User: Which surface of the FCP1 homology domain-containing protein from Candidatus Kaiserbacteria bacterium does this 80-residue minibinder cover? The target sequence may be just one domain.

Target: MKYILDFDRTLLDTKTCYEFIDKDRIGGFATIPEVWEKYNSRDFLYEDVLSWLNTKDIKDLFILTASTPRYGSQASDYQKAKLQSGKFDELVNEIIFMEGLKGNSVAETVQQFSPDETVVFVDDKIEQCLSVKSACPNVFCCLMVRDSSARPEAEPLKDVFIVHSLKEVDAIIEAL

Starting binder: MSEEEKKKKRKEIMERLEKLAEEVQKKVEKAKEEDDEEAAEKLEKLLKIVYLIMGMYSEDNIDSEEAEEAMEEVEEILNQ

Here is the predicted structure of the unmutated complex.
Amino acid sequence: MKYILDFDRTLLDTKTCYEFIDKDRIGGFATIPEVWEKYNSRDFLYEDVLSWLNTKDIKDLFILTASTPRYGSQASDYQKAKLQSGKFDELVNEIIFMEGLKGNSVAETVQQFSPDETVVFVDDKIEQCLSVKSACPNVFCCLMVRDSSARPEAEPLKDVFIVHSLKEVDAIIEAL
Amino acid sequence: MSEEEKKKKRKEIMERLEKLAEEVQKKVEKAKEEDDEEAAEKLEKLLKIVYLIMGMYSEDNIDSEEAEEAMEEVEEILNQ
């Protein structure tokens, strides 16, 4: 089984991370991407992430994260430094940096897998889940809702599972 | 918030960010014309921050509230 995982707000508690960094003003926006020389993104993961990743074969784990070059290199350099600070290249098989909607990128990624392989895509953005489902109807899409106070969409989408943790991803897939 | 409202909000924030980038760029140019290297360097760093916010927001790496807070901080620094 292969897992294609978003990073921000799926694995990384990005809101808490940025509130911490900005609050202290250490590195701030003035030392872009150099802030990640002082901070380690692994320290800001949701509590379930490291234990869950350790239950999987590293060859089955992929991070797929978006950053645009449209406004210069600052955002892409920041994203790379963020991932590198946590040494996520040691925790997953591949980190894929791309821009925009993930449907085509997932389609390309799954081509390297056996046709019989079960593939799970996890992202906190509904538009990404819909993009992947459109391009790859056989991929199981999970919408990650990390904010326990947030209500899910008014109705579950037909082909998208709503999960609140990585353990719930396993429960959904096991129940299939 | 409806999908139409979300799209409108994103457009408004991106337009505000673009205006802020233009404002900072003009101040960089003015500082250089006045041979104020210290001010020009600070303003160039601030411009890179605006471009970072634009990049992160356009990819939904930060949300609208986070983008607005960051813009307000840049504006405060700009007006010091």
């Amino acid at each position: 089984m292969k897992y294609i995982l978003d990073f921000d707000r799926t694995l990384l508690d990005t809101k808490t991370c940025y509130e911490f960094i900005d609050k202290d003003r250490i590195g701030g926006f003035a030392t872009i991407p150099e802030v990640w020389e002082k901070y380690n993104s692994r320290d800001f993961l949701y509590e379930d992430v490291l234990s869950w990743l350790n239950t999987k074969d590293i060859k089955d784990l992929f991070i797929l994260t978006a950053s645009t070059p449209r406004y210069g290199s600052q955002a892409s350099d920041y994203q790379k430094a963020k991932l590198q600070s946590g040494k996520f290249d040691e925790l997953v098989n591949e980190i894929i940096f791309m821009e925009g909607l993930k449907g085509n990128s997932v389609a390309e990624t799954v081509q390297q897998f056996s046709p019989d392989e079960t593939v799970v895509f996890v992202d906190d953005k509904i538009e990404q889940c819909l993009s992947v489902k459109s391009a790859c109807p056989n991929v199981f899409c999970c919408l990650m809702v990390r904010d326990s106070s947030a209500r899910p969409e008014a109705e579950p989408l037909k082909d998208v599972f709503i999960v609140h943790s990585l353990k719930e991803v396993d429960a959904i897939i096991e129940a299939l | 918030m409806s999908e139409e409202e979300k799209k409108k909000k994103r457009k408004e924030i991106m337009e505000r960010l673009e205006k802020l980038a233009e404002e900072v760029q003009k101040k960089v140019e003015k500082a250089k014309e006045e041979d104020d290297e210290e001010a020009a360097e600070k303003l160039e760093k601030l411009l890179k921050i605006v471009y970072l916010i634009m990049g992160m927001y356009s990819e939904d790496n930060i949300d609208s509230e986070e983008a607005e807070e960051a813009m307000e901080e840049v504006e405060e620094i700009l007006n010091q």

Expert: It covers a patch of target helices and loops with exposed aromatic rings, Y18, F29, Y71 and Y78, along with the A66 to T68 stretch and charged residues such as R9 and K125. The binder's second helix and the following loop supply most of the contacts. Every structure here is modeled, and every verdict on binding is a prediction from those models, not a measurement.

User: What do the binder mutations L52N, M54F and E65S do to the starting design?

Expert: L52 rests against target F29, Q74, A75 and Y78, M54 lies on target Y71, and E65 grazes target K15. The result is a large predicted loss, with no reliable placement of the binder. Polar asparagine may suit leucine's largely nonpolar site poorly, though the mutations aren't tested separately.

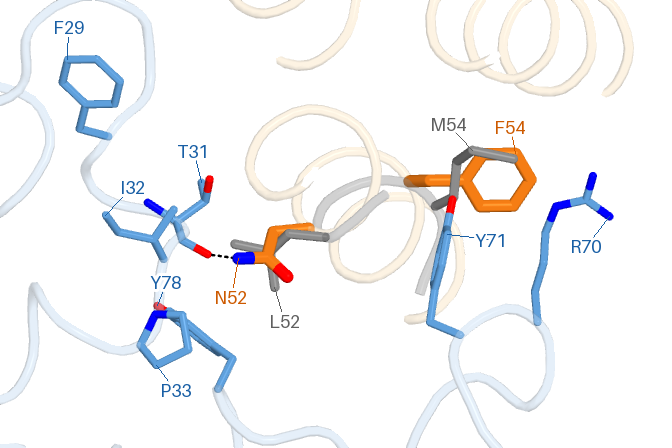
L52N and M54F near target F29, Y71 and Y78, with old side chains gray, new ones orange and target residues blue. Here and below, any dashes link polar atoms that lie close in one sampled model; the text follows the consensus of the predictions, so the two can differ.

User: How about M56L with E65D?

Expert: M56 touches target Y18 and Y78, while E65 only brushes target K15. Predicted affinity rises, and this becomes the working design. L56 nestles against target A75 and Y78, and D65 has no lasting contact. Branched, less flexible leucine may fit this hydrophobic spot better than methionine.

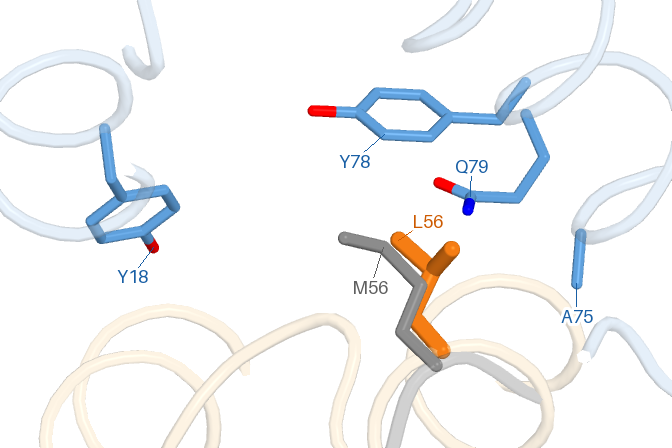
M56L beside target Y18, A75, Y78 and Q79.

User: And adding S58E, A70R and E73D?

Expert: S58 skims target T68 and Y71, A70 skims target Y18, and E73 has no regular partner. Predicted affinity is essentially unchanged, so these aren't kept. E58, R70 and D73 form salt bridges with target R70, D22 and R25, respectively. Exposed charge pairs may barely repay the cost of shedding water, or gains and losses may cancel.

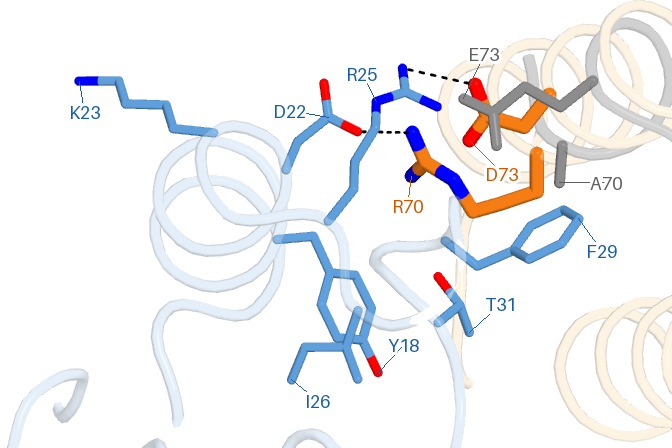
E73D and A70R near target D22, R25, F29 and T31.

User: What happens with G55R and E73Y?

Expert: G55 lightly touches target T68, Y71 and A75, and E73 makes no stable contact. The pair is expected to hurt badly, and the binder's position becomes uncertain. Glycine lets a helix approach closely, so arginine probably lacks room here, although the tyrosine could contribute.

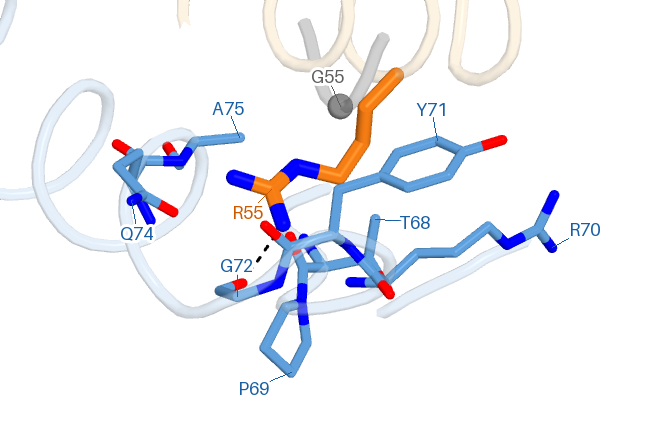
G55R among target T68, Y71, Q74 and A75.

User: What about Y51L, E59Y and D60Y?

Expert: Y51 lies on target Y71. E59 follows target A66 to T68 and hydrogen-bonds to the backbone of target G100. D60 touches target K125, and its backbone bonds to target R9. Together they are predicted to destabilize the complex. L51 and Y59 largely preserve the old contacts, but Y60 loses the bond to target R9. This polar region may prefer acids to bulky rings.

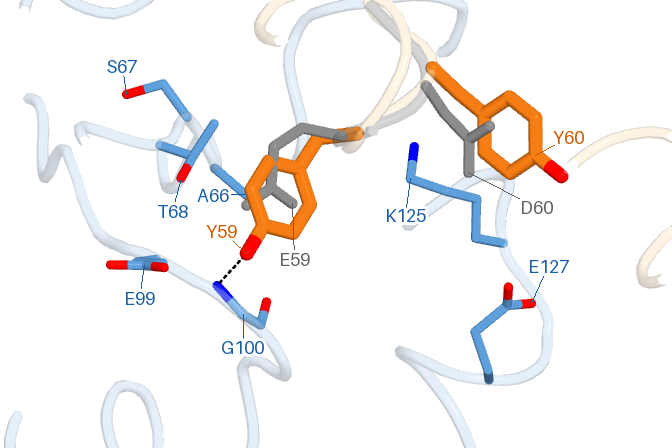
E59Y and D60Y near target A66, T68, G100 and K125.

User: How do I49M, Y51V and E66Y fare?

Expert: I49 has no consistent partner in the working design, and Y51 meets target Y71. E66 forms a salt bridge with target R9 and contacts target Y18. This set gives a predicted loss. M49 reaches target F29 and V51 still meets target Y71, but Y66 retains only its packing on target Y18. Losing the charge pair is one plausible cost.

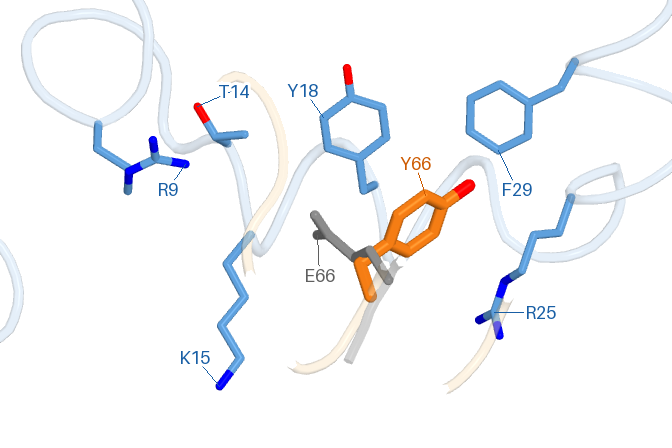
E66Y near target R9, K15 and Y18.

User: And S2T, Y51L and E73D?

Expert: Of the old residues, only Y51 has a steady contact, with target Y71. The combination is expected to help and becomes the working design. L51 keeps that contact, T2 stays free, and D73 pairs with target R25 and touches target F29. The shorter acid may sit better there, but E73D also appeared in a neutral design and Y51L in a weaker one, so neither earns sole credit.

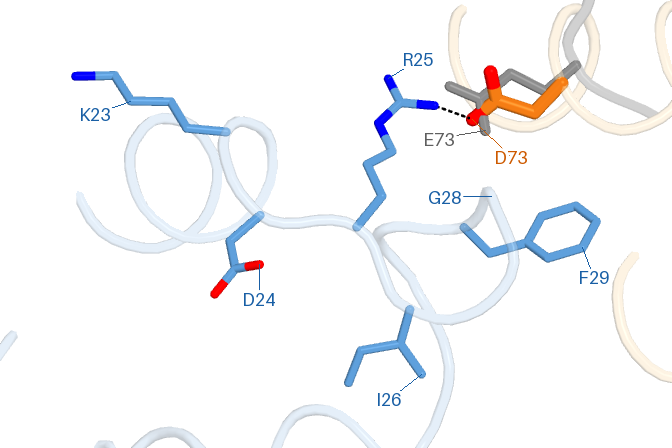
E73D beside target R25 and F29.

User: What follows from E3Q, L56D and D60A?

Expert: E3 touches target E153, L56 lies against target A75, Y78 and Q79, and D60 contacts target R9 and K125. Predicted affinity falls sharply, and no dependable binding arrangement emerges. Burying aspartate where leucine sat is probably costly, and removing an acid beside positive target residues may add to that.

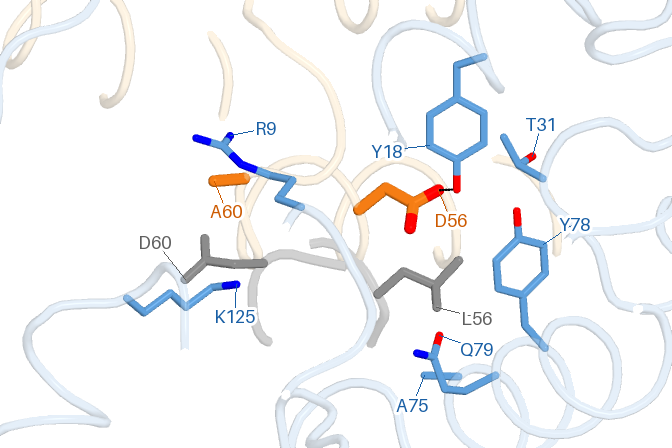
L56D and D60A near target R9, A75, Y78 and K125.

User: What do M14Q, I49V and S58E bring?

Expert: M14 grazes target Y71, I49 now rests on target F29 and I32, and S58 brushes target T68 and Y71. They bring a predicted gain, and all carry forward in the working design. Q14 and V49 have no steady contacts, while E58 touches target T68, pairs with target R70 and hydrogen-bonds to target Y71. The binder shifts, bringing its E3 against target L143 and its E5 to target R151. Since S58E also appeared in a neutral design, the benefit may depend on this repositioning.

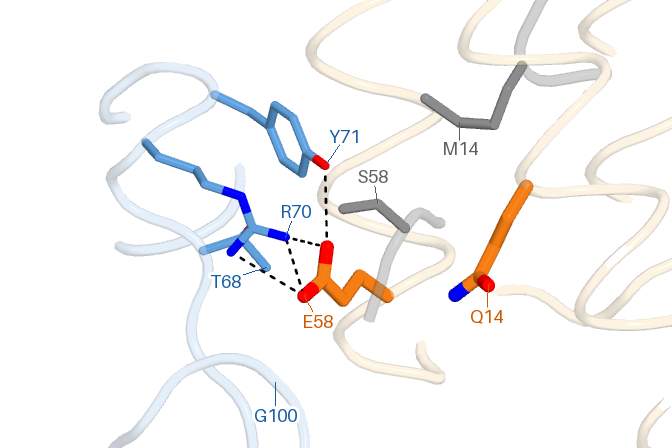
S58E and M14Q with target T68, R70 and Y71.

User: How about E4A, A70R and I77V?

Expert: E4 just reaches target E153, A70 sits on target F29, and I77 has no regular target contact. These are predicted to destabilize the complex severely. A4 and V77 stay unengaged, and binder R70 touches target D22. The binder moves, and its E3 loses target I126, L143 and E153. Arginine may be too large for this arrangement, though an earlier design tolerated it.

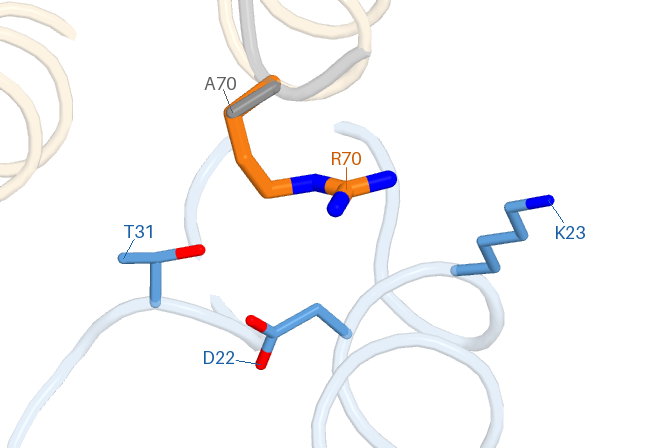
A70R near target D22, K23 and T31, with the old binder overlaid on the new pose.

User: And I53G with I62K?

Expert: I53 has no persistent target contact, while I62 lies against target Y18 and F29. The predicted loss is large, and the model cannot place the binder with confidence. Glycine may weaken the binder's helix, and lysine puts a charge against an aromatic patch. Either could be responsible.

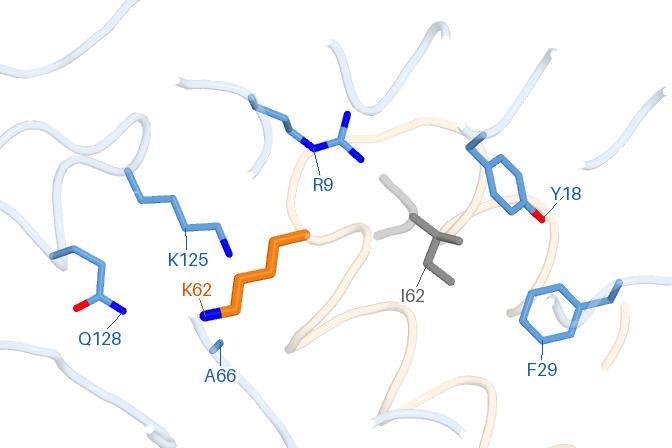
I62K near target R9, Y18 and F29, with the variant overlaid on the earlier design's pose.

User: What about K6R, L52M and Y57R?

Expert: K6 skims target A150, L52 fits against target Q74 and A75, and Y57 has no steady target partner. Predicted affinity drops steeply. R6 and R57 add no contacts, while M52 extends to target T31, I32, P33 and Y78. The binder shifts and its first helix loses contacts, so the wider packing may come at the expense of the overall fit.

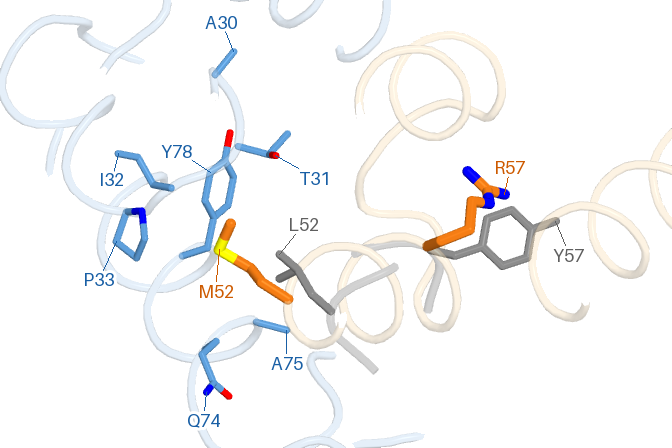
L52M and Y57R with target T31, I32, Q74 and Y78.

User: What is the effect of E3L, K6A and A70R?

Expert: E3 lies against target I126, L143 and E153, K6 grazes target A150, and A70 touches target F29. The set is expected to hurt. L3 keeps only target I126, A6 is unengaged, and binder R70 bonds to target Y18 and D22 but approaches positive target R25. Binder E5 and K7 also lose contacts, which may outweigh the new bonds.

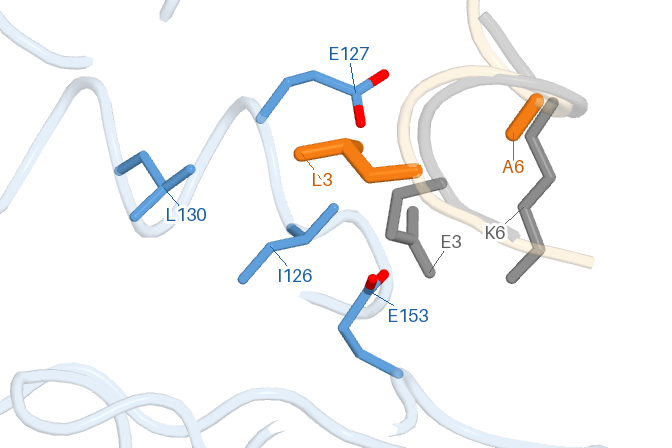
E3L and K6A near target I126, E127 and E153, with the old binder overlaid on the new pose.

User: And E3L paired with V74I?

Expert: E3 has those same partners, including a backbone hydrogen bond to target E153, and V74 has no stable target contact. Predicted binding stays about level, so the working design stands. L3 keeps that bond and touches target L143 and L157, I74 stays free, and a few polar contacts elsewhere disappear. Position 3 apparently tolerates leucine, which suggests the previous loss involved K6A or A70R.

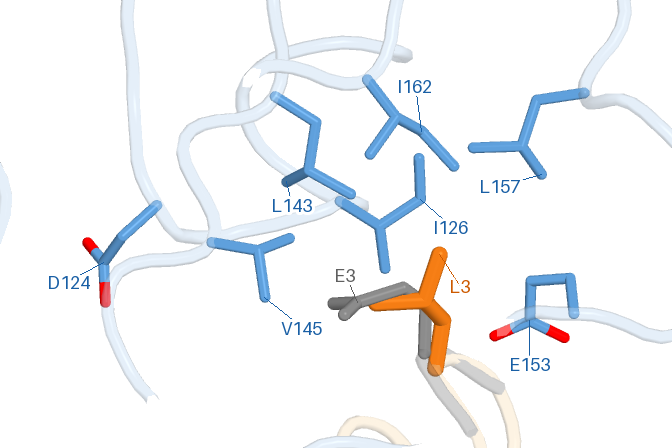
E3L among target I126, L143, E153 and L157.

User: What do R10K and A70F do?

Expert: R10 lies along target K125 and forms a salt bridge with target E127, and A70 rests on target F29. They are expected to hurt substantially. K10 loses both partners, F70 only brushes target Y18, and the binder shifts, pulling its E3 off the target. Lysine may lack arginine's reach, or phenylalanine may crowd the interface.

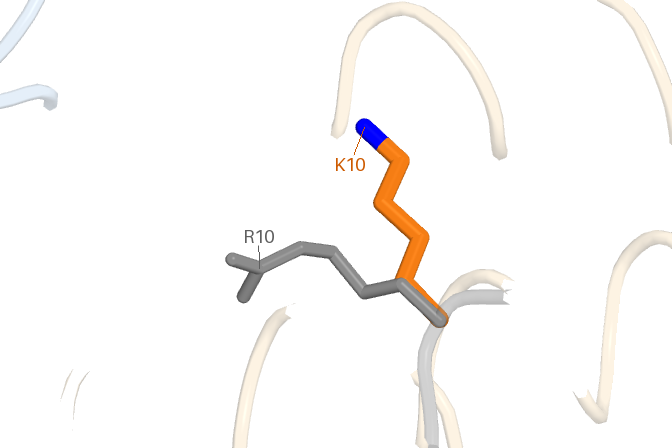
R10K with the old binder overlaid on the new pose and no target residue close enough to draw.

User: How about M1F, E59M and D63T?

Expert: M1 shares a backbone hydrogen bond with target R151, E59 hydrogen-bonds to target T68 and S76, and D63 pairs with target K15. Predicted affinity falls. F1 loses its contact, M59 packs near target T68 without those bonds, and T63 only skims target R9 as the binder shifts. Packing probably cannot replace the lost polar interactions.

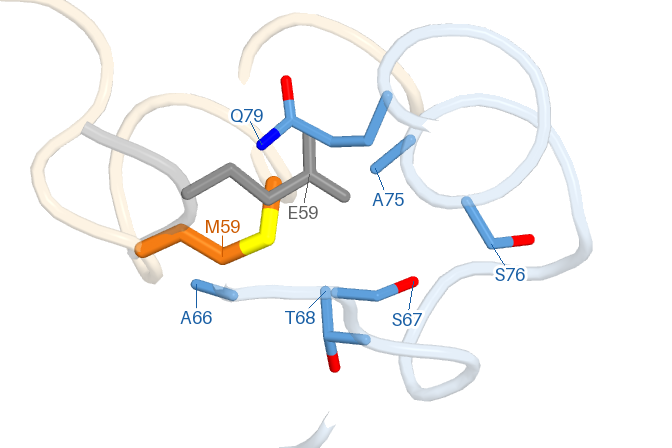
E59M among target S67, T68, S76 and Q79.

User: Which design comes out best overall?

Expert: The one carrying M56L and E65D, then S2T, Y51L and E73D, then M14Q, I49V and S58E. It has a confidently modeled interface and a large predicted gain over the start.

Its sequence: MTEEEKKKKRKEIQERLEKLAEEVQKKVEKAKEEDDEEAAEKLEKLLKVVLLIMGLYEEDNIDSDEAEEAMEDVEEILNQ

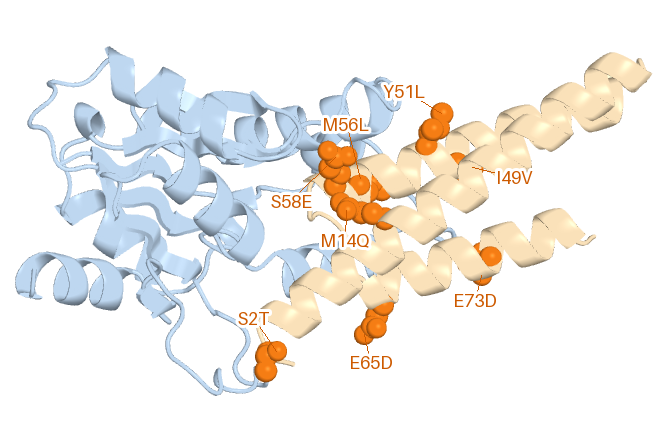
The whole final complex, with the target pale blue, the binder pale orange and side chains that differ from the start as orange spheres.

User: So what does this target want from a binder?

Expert: The predictions favor a hydrophobic center: binder L52 and L56 against target A75 and its neighbors, L51 and M54 on target Y71, and I62 on target Y18 and F29. They favor small residues at binder G55 and A70, where the surfaces come close.

Around that center, they favor matched polar groups: binder E58 with target R70, E59 with target T68 and S76, D60 with target R9 and K125, and D63 and E66 with target K15. The binder's first helix adds R10 to target E127, E5 to target R151, and packing from position 3, where glutamate or leucine can serve.

Because the mutations come in groups, individual roles remain inferences. The predictions argue against charged or polar residues at binder positions 52, 56 and 62, bulk at 55 and 70, removing the acids at 59, 60, 63 and 66, and local contacts gained by pulling the first helix away.